A tryptophan on one helix of the Eaa protein sits in the middle of the site this 64-residue minibinder is designed to cover. Arginines lie around it, and a neighbouring helix and loop offer a patch of leucines and a tyrosine.

Target sequence: MDVKEKILQVMRSRAALQDKALGGEYPFRMATWNLRLAMEKEFPDEEWRSADLRKILMELAKDGAVSKDTYASRIGQAVWRLEVR

Starting binder: NPEAAAKADDDSPEEKESEIEYLLDLLRKKSPEMGTQLLSFYEKNGRDPKAAAKFYDELLAAAQ

Predicted complex (target, then binder):
């Protein structure tokens, strides 16, 4: 499984938990640091760094799978919205 | 300075606290009880954002 697929699998799994618990009316978004923690939990034998995740997330954004959150980006936070569930 | 560059990453205390505040607001809109649980945990654990994010995931899983 490549790194893009791993990231999307983790984001979609967390989005499914959110949808089931809170209803599907809210977008799923995740700060990069929190995604790193989730990646470390799901793939503990791999090294996960926020800088590397940001690069890959920017590629996923070019693919249309995620998008950078406009409000959080304006205040300097790297927060990513899942577009493809 | 590589250490300074790593700290200039998205791991600032303000960014971590902002994410926890977002999760609190999200929970409160759907489950005031879950919102209270997360806030109580956060405050009891020294406002540790890593612990709070893990507890948020546990709260969602338990709501099955």
């Amino acid at each position: 499984m490549d790194v893009k697929e791993k990231i999307l699998q983790v984001m979609r799994s967390r989005a499914a938990l959110q949808d089931k618990a809170l209803g599907g009316e809210y977008p799923f978004r995740m700060a990069t640091w929190n995604l790193r923690l989730a990646m470390e939990k799901e793939f503990p034998d791999e090294e996960w760094r926020s800088a590397d995740l940001r690069k890959i997330l920017m590629e996923l954004a070019k693919d249309g799978a995620v998008s950078k959150d406009t409000y959080a980006s304006r205040i300097g936070q790297a927060v990513w919205r899942l577009e493809v569930r | 300075n590589p250490e300074a560059a790593a700290k200039a990453d998205d791991d600032s205390p303000e960014e971590k606290e902002s994410e926890i505040e977002y999760l609190l607001d999200l929970l409160r809109k759907k489950s005031p009880e879950m919102g209270t649980q997360l806030l109580s945990f956060y405050e009891k654990n020294g406002r540790d954002p890593k612990a709070a994010a893990k507890f948020y995931d546990e709260l969602l899983a338990a709501a099955q």

All structures here are computer models, and every effect on binding is predicted from them rather than measured.

At the start, binder Asp11, Lys16, Glu19, Ile20, Pro49 and Ala53 surround that tryptophan, target Trp33. Binder Leu26, Leu27, Lys30 and Leu60 cover target Leu22. Each variant is built on the best design so far, the template, and compared with it.

Predicted binding affinity following Y22I and Q64S turns out much lower. On binder helix 2, Ile22 keeps the tyrosine's contact with target Arg29 and adds Ala72 and Val79, while the binder's last residue still touches target Lys20. Binder Glu19 loses its salt bridge to Arg29, which may contribute, but neither substitution can be blamed alone.

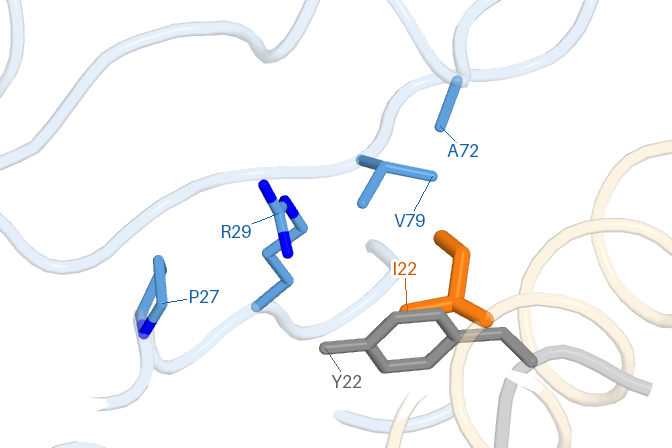
Y22I near target Pro27, Arg29, Ala72 and Val79, with the old side chain gray, the new one orange and target residues blue. Only one of the repeated predictions is pictured each time, with dashes for its possible hydrogen bonds; the text follows the consensus of the predictions, so the two can differ.

In this binder, L26P is predicted to reduce binding sharply. Leu26 lies against target Leu22 and Tyr26, whereas proline keeps only Tyr26, and the pose shifts. Proline cannot donate a backbone hydrogen bond, so it probably distorts helix 2 as well.

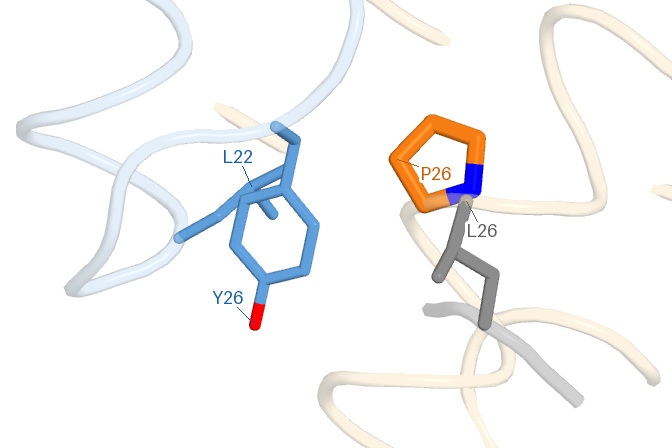
L26P beside target Leu22 and Tyr26, with the old binder laid onto the new pose.

For K30A, the prediction is better binding. Alanine gives up the lysine's salt bridge to target Glu25 but still touches Leu22 and Tyr26, suggesting that a methyl group is enough at this end of helix 2. Binder Glu19 also trades its salt bridge to target Arg29 for a hydrogen bond to Trp33. K30A joins the template.

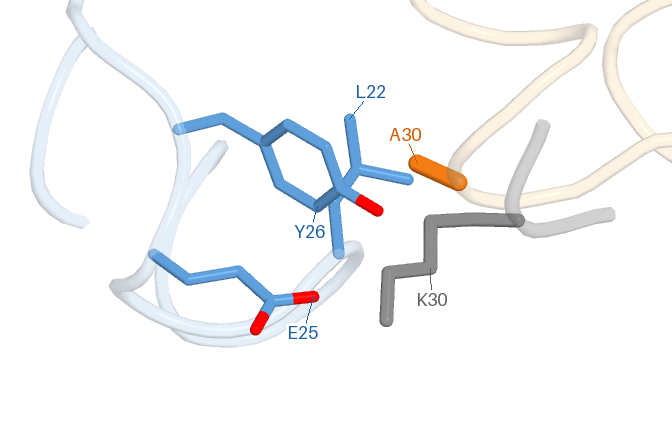
K30A with target Leu22, Glu25 and Tyr26.

Computed affinity after D9G comes out lower. In this template, Asp9 on binder helix 1 forms a salt bridge with target Arg36, and glycine makes no lasting contact. Losing the charge pair may explain the drop in this setting, and glycine could also loosen the helix.

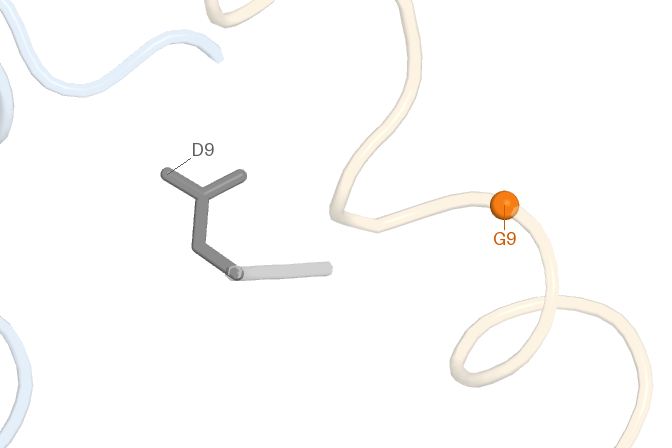
D9G, with the old binder laid onto the new pose and no target residue close enough to draw.

E19M is expected to boost binding. On binder helix 2, Glu19 hydrogen-bonds to target Trp33, Asn34 and the Ala31 backbone, while methionine simply rests against Trp33 and Asn34. A flexible nonpolar chain plausibly suits the indole ring, though a new hydrogen bond from binder Glu15 to target Thr32 may also help. Met19 is carried forward.

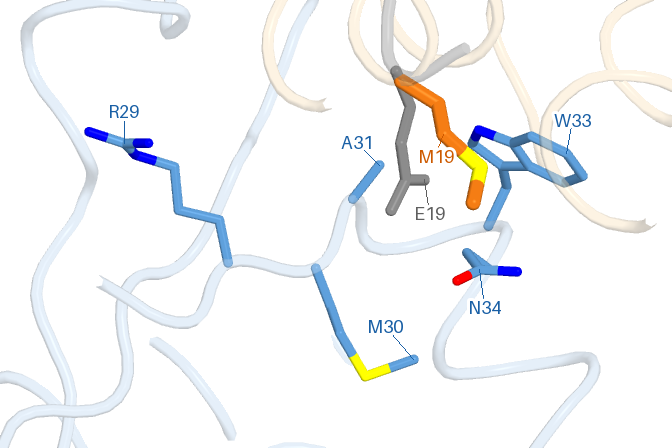
E19M among target Arg29, Met30, Ala31, Trp33 and Asn34.

With D9W, D10W and P49I together, the computed verdict is far worse. In the template, binder Asp9 grazes target Arg54, Asp10 meets target Ser50 and Arg54, and Pro49 sits against target Trp33. The variant cannot be placed reliably, so crowding by two bulky rings is only a guess at the cause.

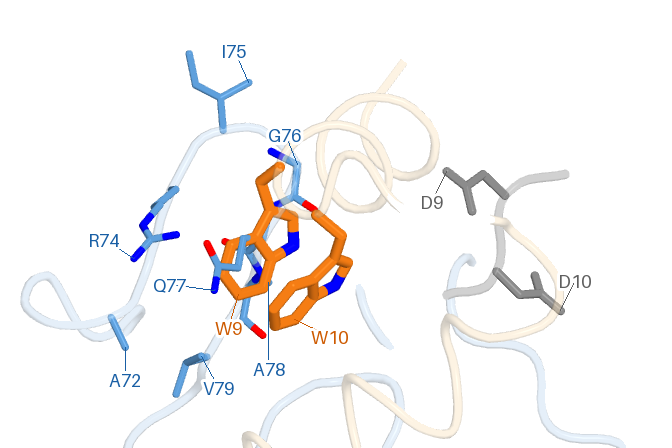
D9W and D10W laid onto the earlier design's pose, near target Ala72, Arg74, Ile75, Gly76, Gln77, Ala78 and Val79.

Modelled affinity following A30Y is much lower. Binder Ala30 touches both target Leu22 and Tyr26, but tyrosine reaches only Tyr26 and the binder moves. Lysine and alanine each keep both contacts, so a broad, rigid ring seems to fit poorly here.

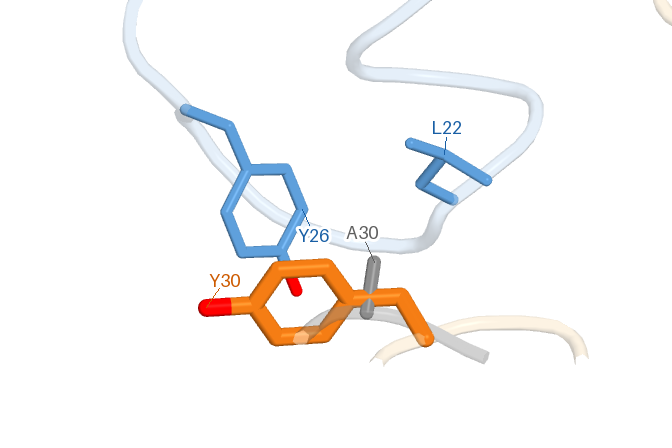
A30Y next to target Leu22 and Tyr26.

Combining D9G, E15A and K50E boosts predicted binding. On binder helix 4, Lys50 only brushes target Trp33, whereas Glu50 lies against Trp33 and Leu37 and forms a salt bridge with Arg36. Binder Ala15 keeps target Gln77 but loses the glutamate's links to Thr32, Trp33 and Arg54. Position 9 makes only marginal contact before and after, and the pose shifts. The charge reversal is an appealing explanation, especially as D9G alone hurt an earlier template, but it is not isolated. All three substitutions enter the template.

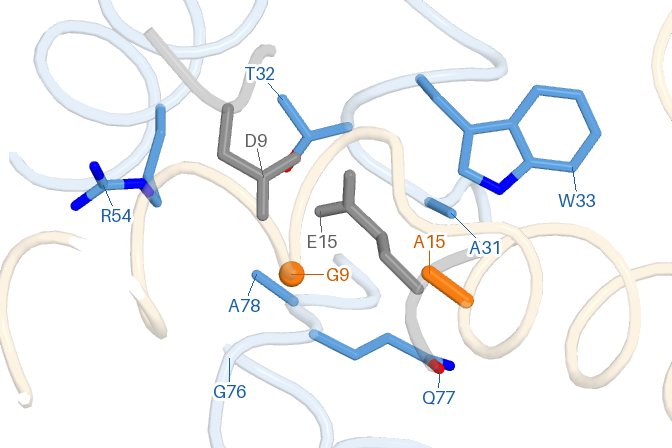
E15A and D9G with target Ala31, Thr32, Trp33, Arg54, Gly76, Gln77 and Ala78.

For D11N with M34Y, the prediction is far worse. Binder Asp11 pairs with target Arg36 and hydrogen-bonds to Ser50, and Met34 on binder helix 3 touches target Leu22. Neither replacement holds a steady contact, and the binder shifts, with its Leu27 also leaving Leu22. Either the missing charge or the disturbed hydrophobic patch could be responsible.

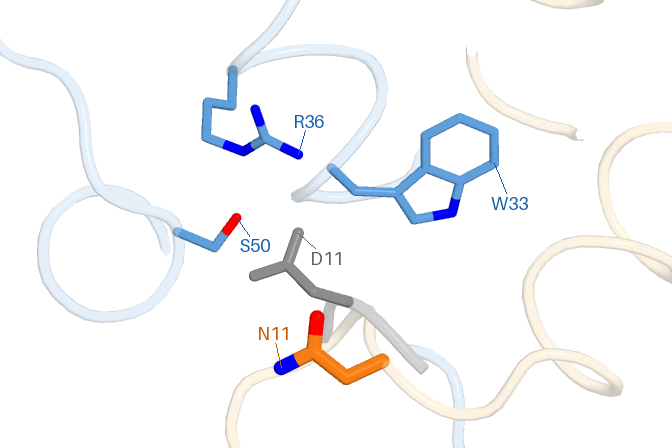
D11N with target Trp33, Arg36 and Ser50.

Predicted affinity following A51K is essentially unchanged. Neither side chain at this helix 4 position keeps contact with the target, which probably explains the indifference. The template retains Ala51.

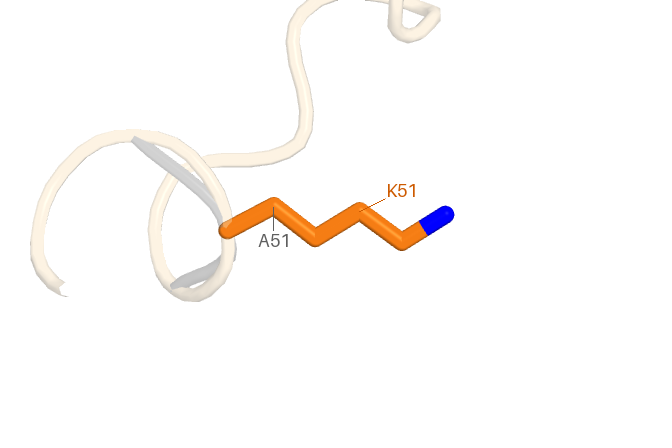
A51K, with no target residue near enough to be drawn.

Together, G9Y, E14D and L60K are predicted to reduce binding greatly. Binder Gly9 and Glu14 only skim target Gly76 and Gln77, while Leu60 on helix 4 rests on target Gln18. The variant yields no trustworthy pose. A charge beside the target's leucine-rich helix is a reasonable suspect, but there are no new contacts to check that against.

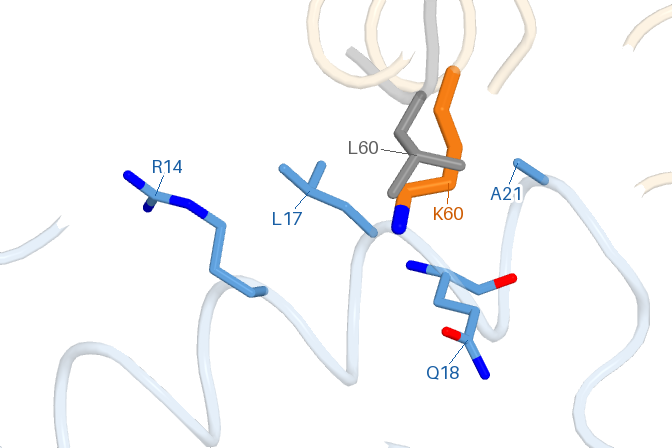
L60K laid onto the earlier design's pose, with target Arg14, Leu17, Gln18 and Ala21.

On E14T plus K16G, the computed call is far worse. Binder position 14 stays peripheral. Lys16 lies against target Trp33, despite being near the like charge of Arg36, and glycine hardly reaches the ring. Losing that cover, or destabilising helix 2, probably outweighs any relief of repulsion, though E14T may contribute.

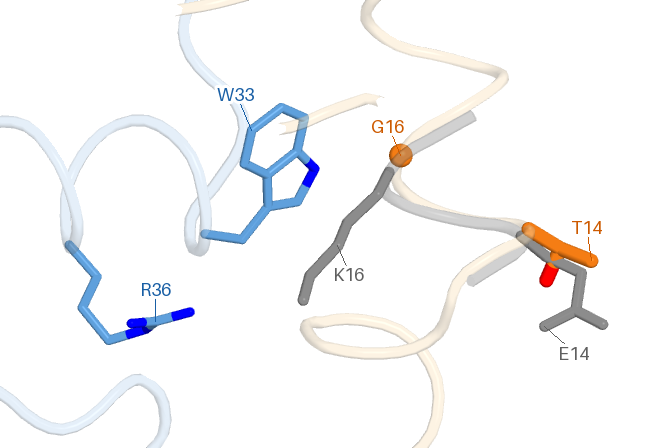
K16G and E14T with target Trp33 and Arg36.

Expected affinity after E14K and A61K stays about the same. Binder residue 14 loses its faint contact with target Gln77. On helix 4, Lys61 sits more fully against target Leu17 than alanine does but approaches target Lys41, which gains a salt bridge to binder Glu58. Gains and costs may cancel, and neither substitution is kept.

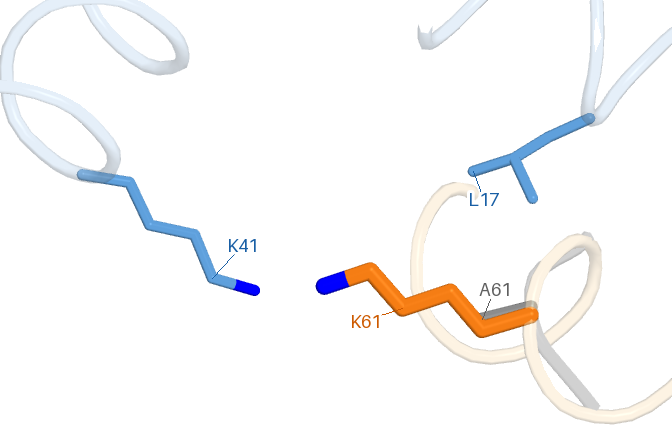
A61K beside target Leu17 and Lys41.

In this template, D11E with M19E improves predicted binding. Binder Glu11 keeps the aspartate's bonds to target Arg36 and Ser50 and adds packing against Ser50. Binder Glu19 touches target Ala31 and Trp33 as methionine does, and adds a salt bridge to Arg29 and hydrogen bonds to Asn34 and the Ala31 backbone. Since methionine was favored earlier, either the preference depends on the surrounding residues or D11E outweighs a cost at position 19. Both are carried forward.

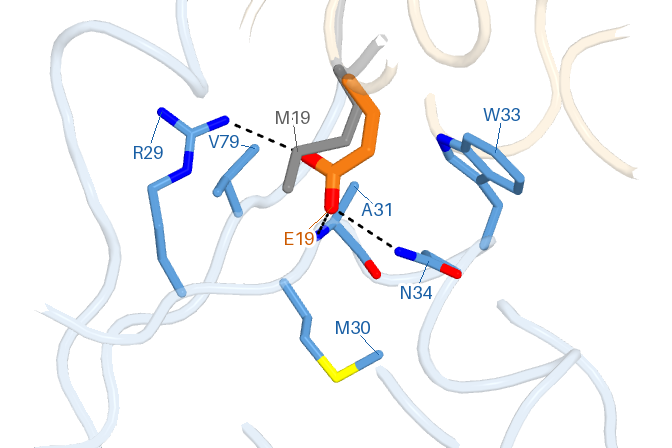
M19E among target Arg29, Met30, Ala31, Trp33, Asn34 and Val79.

For E11D, A15S and E19L, the prediction is much worse. Binder Leu19 keeps the packing around target Trp33 but none of the glutamate's polar bonds. Asp11 loses the extra packing on target Ser50, and Ser15 lacks the alanine's backbone hydrogen bond to Trp33. The losses cannot be separated, so this does not rule out every nonpolar residue at position 19.

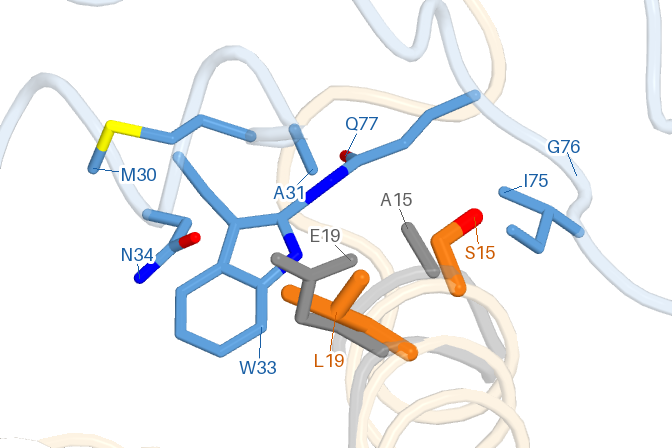
E19L and A15S with target Met30, Ala31, Trp33, Asn34, Ile75, Gly76 and Gln77.

Computed affinity following E11D and E19D turns out lower. Both binder acids keep their charge and lose a methylene. Asp11 still bonds to target Arg36 and Ser50, but Asp19 only touches target Trp33, losing Arg29, Ala31 and Asn34. Reach therefore seems to matter alongside charge.

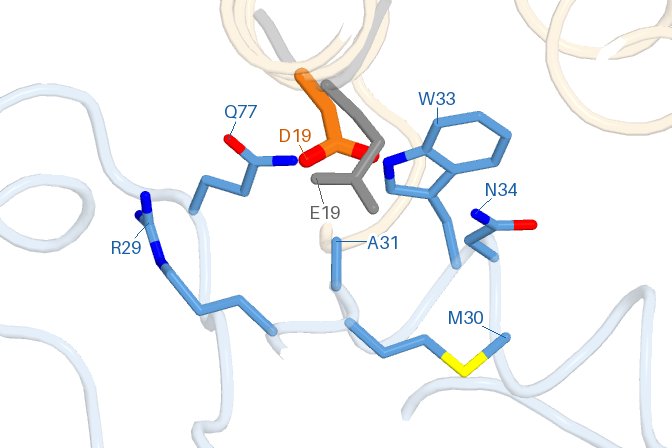
E19D with target Arg29, Met30, Ala31, Trp33, Asn34 and Gln77.

The best design of the series carries D9G, D11E, E15A, K30A and K50E, with position 19 back at glutamate. Its interface is modelled with confidence, and it is predicted to bind far better than the start.

Final binder: NPEAAAKAGDESPEAKESEIEYLLDLLRKASPEMGTQLLSFYEKNGRDPEAAAKFYDELLAAAQ

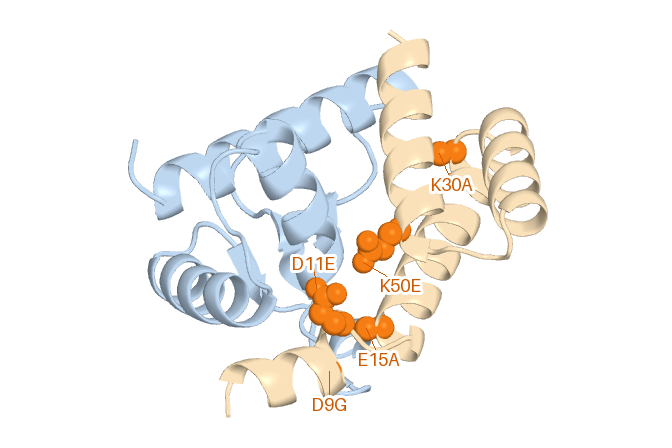
The final complex, with the target pale blue, the binder pale orange and side chains that differ from the start as orange spheres.

Against this target, the predictions favor a binder that encloses Trp33 and offers acids to the nearby arginines. Binder Lys16, Glu19, Glu50 and Ala53 cover the ring. Binder Glu11 and Glu50 pair with target Arg36, while Glu19, Asp10 and Asp57 pair with target Arg29, Arg54 and Arg14, respectively. Position 19 appears to suit a long, flexible side chain, either glutamate or methionine, and the support for Glu11 and Glu50 comes only from combined substitutions.

Around target Leu22 and Tyr26, the models favor nonpolar binder residues: leucines at 26, 27 and 60, methionine at 34 and a small alanine at 30. Binder positions 14, 51 and 61 appear to tolerate lysine. The predictions argue most directly against proline at 26 and a bulky ring at 30. Less directly, they discourage glycine at 16, a neutral residue at 11, shortened acids at 11 and 19, tryptophans at 9 and 10, and lysine at 60.